User: The target is a DUF695 domain-containing protein from Bacteroidota: MAITHYPFVSSKNSLEFEFYSKGRNGKVKKLVRFSPQNANGTTYFSLGLADVDEETGNINDLSISDNQDTELILATVALTVLDFLQQFQDALIFVKGNTPSRTRLYQIGISSNWDKIKSHVLIYGHFEGQWEVYQKNKSYEAFLAKRK

The starting minibinder is: MSFFDFFGQDLFHFNIEYLANMGKKESSEELKKSFLAFLEKSVDYIKKENFSKKEIKQMRKSLKGMAKLLGVDIEEKLKELE

The two are predicted to dock like this:
């Protein structure tokens, strides 16, 4: 039986989720973090995905994939978003990579997991200076997500 | 920090406020009012300055996008930028 996502655990405050990516390069600890931000008195959350070096504690958010398991990682991230929105039902999540490649990676995650998330999450994409409802066949610069 | 940077930041904040408060009647009216004030200030500033046609086109498009989300008609005001 092939797995569809990695098991994960959440932190006490439900703002961080941890899981392990496994493959030929060994075990890599992944961290999904929902970081609170403020926009004129309105709170929203920025989503981040990083590797954690367990020996040093250093965080690396520049790597895309070391274990050729990008689909499993992105499916796991999608499930952490659903879990987060179950805990923080009014939350608004901002998603943008620190490079265009990482933003494209997040969009692949949305499209590949669309059937799972579409009934639970409203997604908007930033396209040519404006925010619009997410469309699978457009390339976006950033995303905003909230619970349906 | 250019005007273009502040313009983009303020529009992002309007989008955040809209999406965070979707379905709340009274928040919607206050947000429309704030956006129309922002629109007035932005149009006045753009008319005083020498922005390129490309920059003006982009800013008009962004204002239209926000107006569409809020359900407000801003076409008469946007004509001042033509």
């Amino acid at each position: 039986m092939a797995i569809t996502h990695y098991p994960f655990v959440s932190s006490k405050n439900s703002l961080e989720f941890e899981f392990y990516s496994k493959g030929r390069n060994g075990k890599v600890k992944k961290l999904v973090r929902f970081s609170p931000q403020n926009a004129n008195g309105t709170t929203y959350f920025s989503l981040g995905l990083a590797d954690v070096d367990e020996e040093t504690g250093n965080i690396n958010d520049l790597s895309i994939s070391d274990n050729q398991d990008t689909e499993l990682i992105l499916a796991t991230v999608a499930l952490t978003v659903l879990d987060f929105l179950q805990q923080f039902q009014d939350a608004l999540i901002f998603v943008k990579g620190n490079t265009p490649s990482r933003t494209r990676l997040y969009q692949i995650g949305i499209s590949s997991n669309w059937d799972k998330i579409k009934s639970h999450v409203l997604i908007y994409g930033h396209f040519e200076g404006q925010w619009e409802v997410y469309q699978k066949n457009k390339s976006y610069e950033a995303f905003l997500a909230k619970r349906k | 920090m250019s005007f273009f940077d502040f313009f983009g930041q303020d529009l992002f904040h309007f989008n955040i406020e809209y999406l965070a408060n979707m379905g709340k009647k009274e928040s919607s009216e206050e947000l429309k009012k704030s956006f129309l004030a922002f629109l007035e200030k932005s149009v006045d500033y753009i008319k005083k300055e020498n922005f390129s046609k490309k920059e003006i086109k982009q800013m008009r498009k962004s204002l239209k996008g926000m107006a569409k989300l809020l359900g407000v008609d801003i076409e008469e005001k946007l004509k001042e930028l033509e």

Where do they meet?

Model: All structures and binding outcomes here are computed predictions, not measurements. The binder's first helix lies against the target's strands. Its Phe12, Ile16 and Leu19 cover a largely hydrophobic patch that includes target Tyr44, Leu92, Phe94, Trp131 and Leu144, while its third helix reaches the target loop at Glu128 and Gly129.

User: How would you classify the Leu19→Gln variant?

Model: As affinity-reducing, by prediction. Leu19 rests against target Leu92, Tyr124 and Leu144, and its backbone hydrogen-bonds to target Lys146. The variant cannot be placed reliably, but a polar amide probably suits that greasy patch poorly.

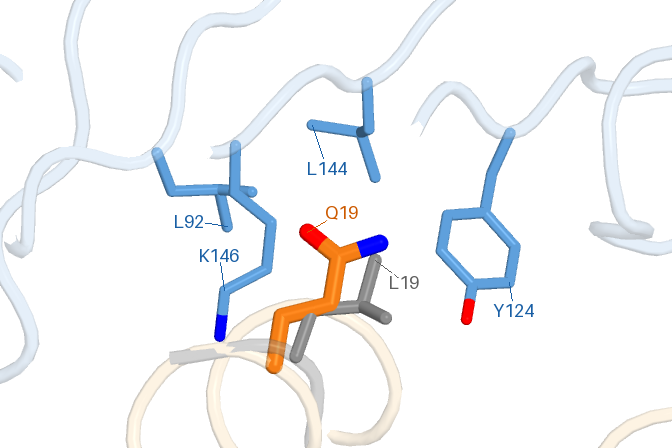
Leu19→Gln laid onto the earlier pose, with the old side chain gray, the new one orange, and target Leu92, Tyr124, Leu144 and Lys146 blue. Dashes in these pictures mark polar contacts in a single prediction; the description keeps to bonds found in a majority of the models.

User: What's the binding outcome of Ser62→Asp?

Model: A predicted reduction. Ser62, in the third helix, hydrogen-bonds to the backbone of target Gly129. Aspartate's contacts are uncertain, but it lacks the donor hydroxyl and may bring negative charge near target Glu128.

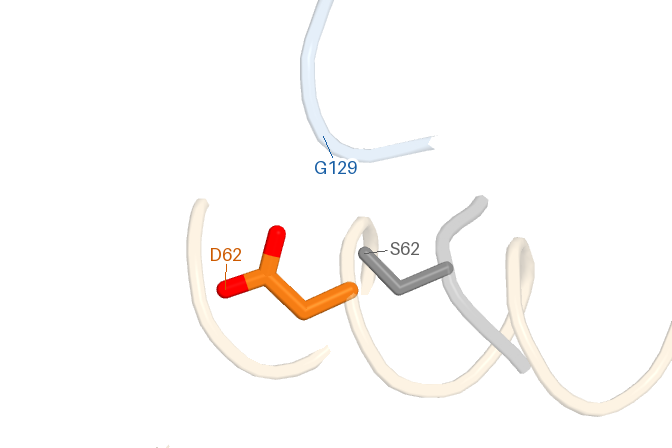
Ser62→Asp beside target Gly129.

User: Does Gly65→Tyr damage the interface?

Model: Yes, binding is expected to suffer. Gly65, also in the third helix, just grazes target Gln130. No dependable arrangement emerges with tyrosine, perhaps because its ring needs more room than is available.

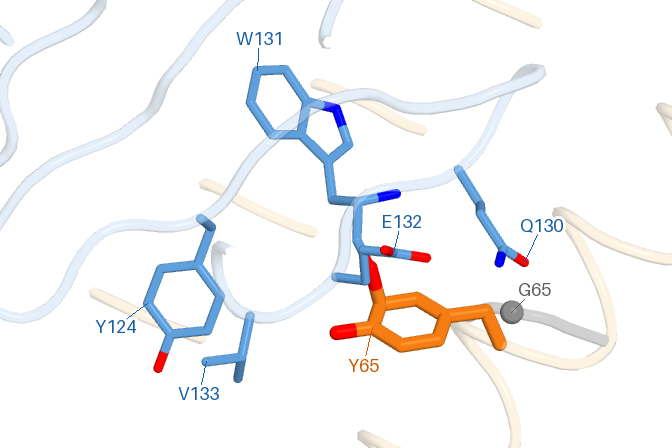
Gly65→Tyr with target Tyr124, Gln130 and Trp131.

User: In what direction, if any, does Leu69→Ile move binding?

Model: Downward, in the prediction. Leu69, a helical turn further along, only brushes target Trp131. That light contact doesn't explain the loss, and the variant's placement is unresolved.

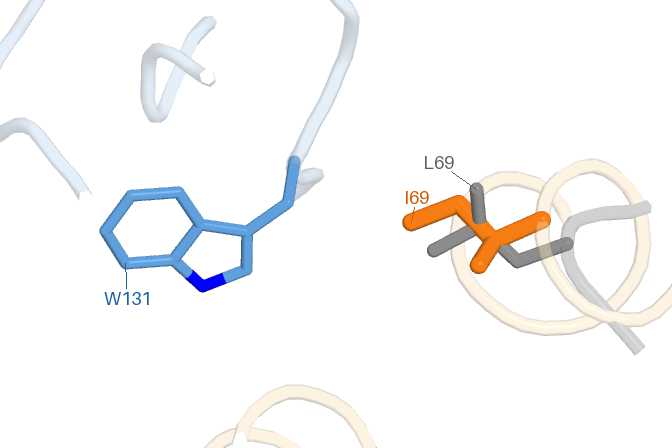
Leu69→Ile near target Trp131.

User: Is the Leu69→Ala variant a stronger binder?

Model: No, it's predicted to be weaker, with no clear docking. Since both shortening and rebranching fare worse, leucine's particular shape may matter near target Trp131 or within the binder's own fold.

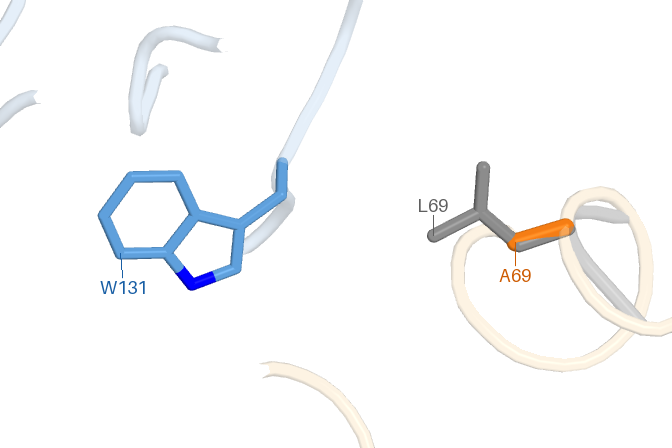
Leu69→Ala laid onto the earlier pose, near target Trp131.

User: Following His13→Asn, how does the binder compare with the starting design?

Model: It's predicted to bind better and becomes the current lead. In the first helix, His13 touches target Ala39; asparagine keeps that contact and adds target Asn40. The compact amide may fit better where this strand turns into a loop.

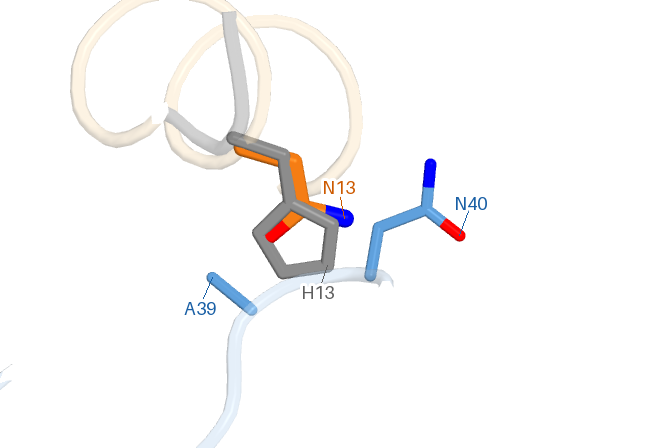
His13→Asn with target Ala39 and Asn40.

User: Is Tyr45→Ile affinity-enhancing, affinity-reducing or neutral?

Model: Neutral, as modelled, so Tyr45 stays. Neither side chain at this second-helix position holds a contact with the target. Binder Lys61 gains packing against target Glu128, without evident benefit.

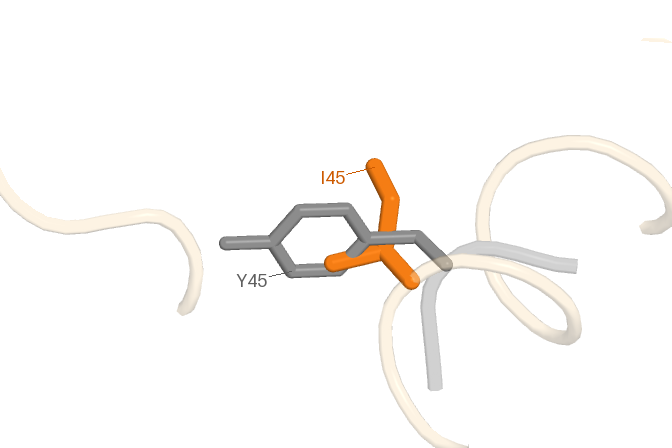
Tyr45→Ile, with no target residue close enough to draw.

User: What comes of combining Asn15→Glu, Gly65→Ser and Leu69→Ala?

Model: A large predicted reduction in binding. In the current lead, first-helix Asn15 leans on target Trp131, while Gly65 and Leu69 skim target Gln130 and Trp131, respectively. The new contacts are uncertain. Leu69→Ala is already unfavorable alone, but each substitution's share here is unknown.

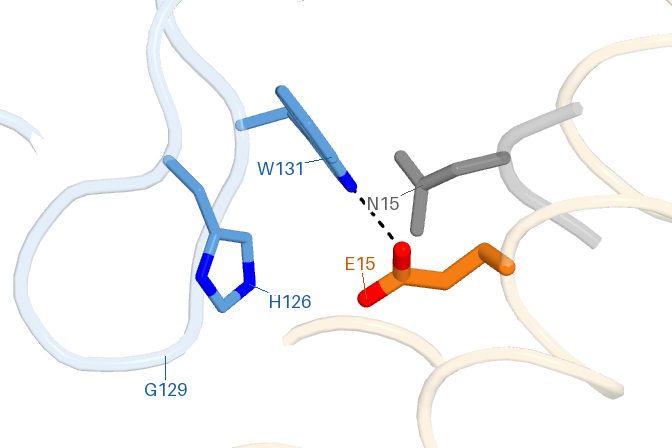
Asn15→Glu with target His126, Gly129 and Trp131.

User: Do Phe12→Ser, Asn15→His and Leu19→Glu together harm the interface?

Model: Yes, predicted binding suffers badly. Phe12 normally nestles against target Tyr44, Phe94 and Trp131. The variant has no reliable placement, plausibly because both Phe12 and Leu19 give way to polar residues facing a hydrophobic surface. Histidine's effect can't be separated out.

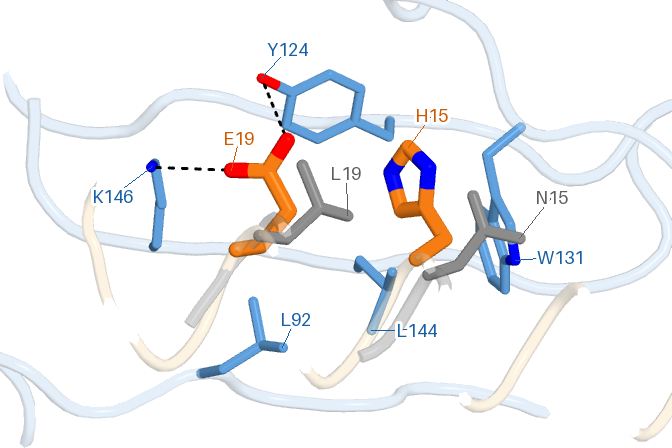
Leu19→Glu and Asn15→His with target Leu92, Tyr124, Trp131, Leu144 and Lys146.

User: Which way does Asn13→Gln move binding?

Model: Downward, as computed. Asn13 sits against target Ala39 and Asn40, while glutamine's contacts are unresolved. It offers the same amide one carbon further out, which suggests that reach matters here.

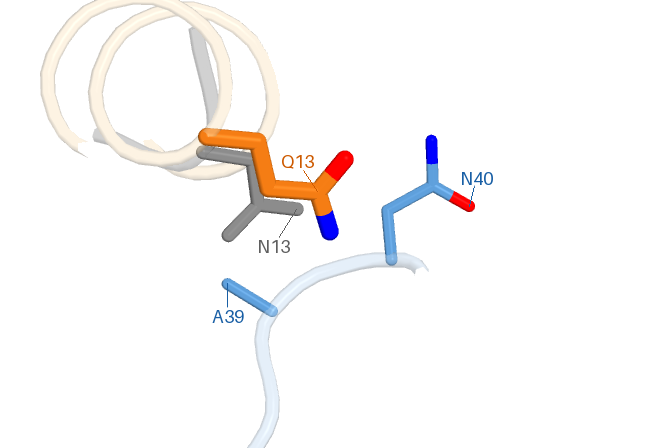
Asn13→Gln with target Ala39 and Asn40.

User: Does Ser62→Thr make a stronger binder?

Model: No, a weaker one is predicted, and its position on the target is uncertain. Threonine keeps a hydroxyl, but its extra methyl may hinder the hydrogen bond that serine makes to the backbone of target Gly129.

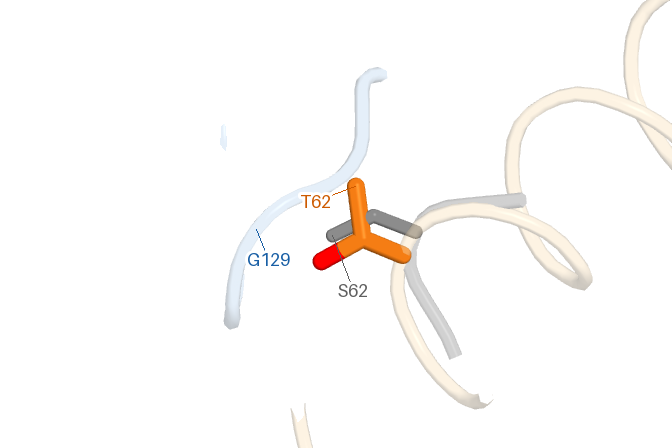
Ser62→Thr beside target Gly129.

User: After Gly65→Ile, how does the binder compare with the current lead?

Model: It's predicted to bind far worse. No trustworthy complex emerges, but as with tyrosine, a bulky side chain may prevent the third helix from approaching target Gln130 closely.

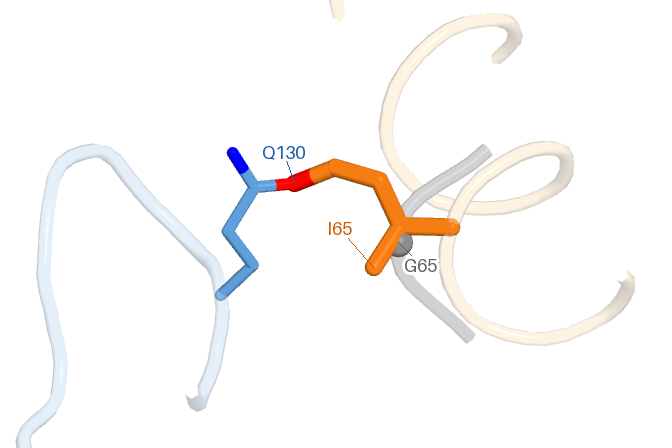
Gly65→Ile beside target Gln130.

User: How would you classify Asn15→Thr?

Model: As strongly affinity-enhancing in the prediction, so it joins Asn13 in the current lead. Threonine lies against target Trp131, as asparagine does, and binder Leu69 now meets target Tyr124. Threonine's methyl may suit the indole ring better than an amide does, letting the helices settle more snugly.

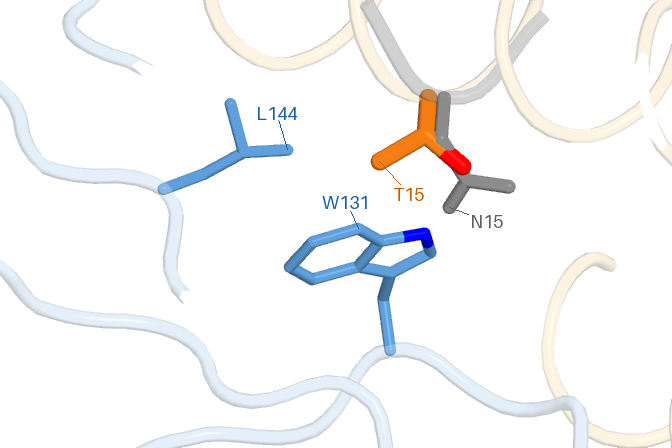
Asn15→Thr with target Trp131 and Leu144.

User: What's the binding outcome of Ser34→Glu?

Model: No meaningful shift is predicted, and Ser34 stays. Neither residue engages the target consistently from this spot in the second helix, so the added charge presumably has little to act on.

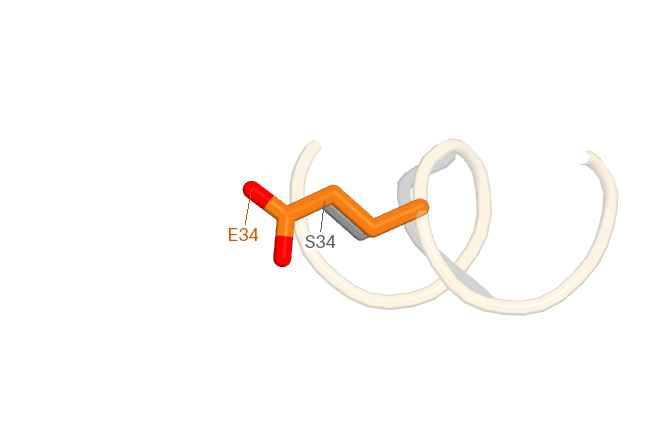
Ser34→Glu, with no target residue near enough to show.

User: Does combining Asp10→Lys, Lys61→Arg and Met66→Leu damage the interface?

Model: No, binding is expected to benefit, and all three enter the current lead. Lys61 forms a salt bridge with target Glu128 and touches target Gln130. Arginine keeps both interactions, packs against Glu128 and hydrogen-bonds to its backbone, while its own backbone bonds to Gln130. Binder Met22 also gains contact with target Lys146.

Arginine's broad, donor-rich tip plausibly suits this loop. Binder positions 10 and 66 make no lasting target contact before or after, but no variant isolates any of the three, so the credit belongs to the set.

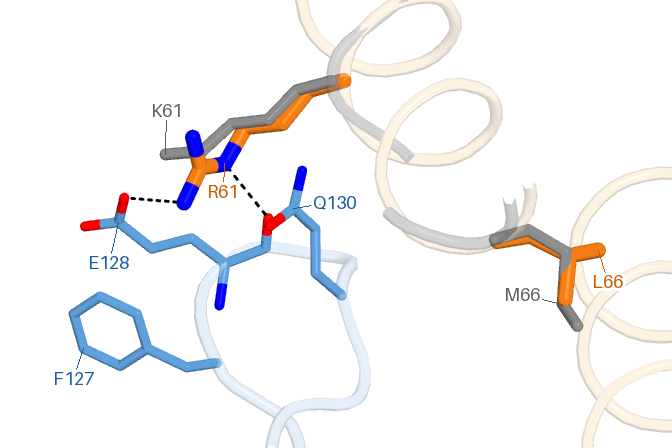
Lys61→Arg and Met66→Leu with target Phe127, Glu128 and Gln130.

User: In what direction does Phe12→Leu move binding?

Model: Downward, by prediction, so Phe12 stays. Leucine still meets target Phe94 and Trp131 but loses Tyr44. Binder Asn13, Ile16 and Met22 also lose touch with target Asn40, Thr42 and Lys146, respectively. The larger aromatic ring seems to help seat the whole first helix.

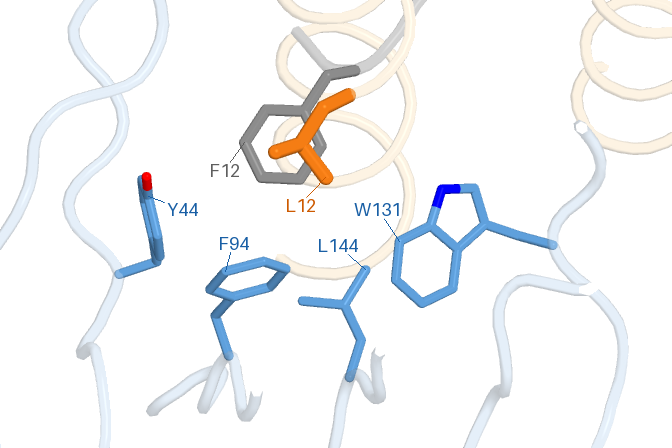
Phe12→Leu with target Tyr44, Phe94, Trp131 and Leu144.

User: Which design comes out best overall?

Model: The one carrying Asp10→Lys, His13→Asn, Asn15→Thr, Lys61→Arg and Met66→Leu. It's predicted to bind far better than the start, with a confidently modelled interface.

Its sequence is: MSFFDFFGQKLFNFTIEYLANMGKKESSEELKKSFLAFLEKSVDYIKKENFSKKEIKQMRRSLKGLAKLLGVDIEEKLKELE

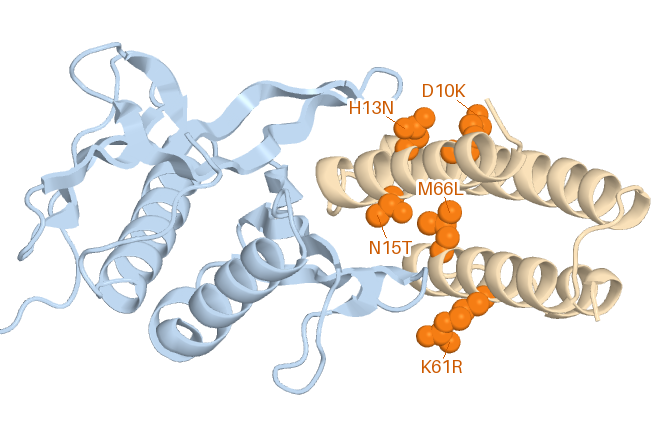
The whole final complex, with the target pale blue, the binder pale orange and side chains that differ from the start as orange spheres.

User: What does this target want from a binder?

Model: The predictions favor a hydrophobic face on the first helix: aromatic Phe12 against target Tyr44, Phe94 and Trp131, with aliphatic Ile16 and Leu19 over target Leu92 and Leu144. Compact residues do best alongside, with Asn13 at target Ala39 and Asn40, and especially Thr15 on target Trp131.

On the third helix, they favor Ser62's small hydroxyl at target Gly129, glycine at 65 and Leu69 against target Tyr124. Arg61 appears well matched to target Glu128, though its support comes from a combined variant.

They disfavor polar replacements on the hydrophobic face, losing the ring at 12, a longer amide at 13, charge or branching at 62, bulk at 65, and shortening or rebranching Leu69. The substitutions at second-helix positions 34 and 45, away from the target, make little predicted difference.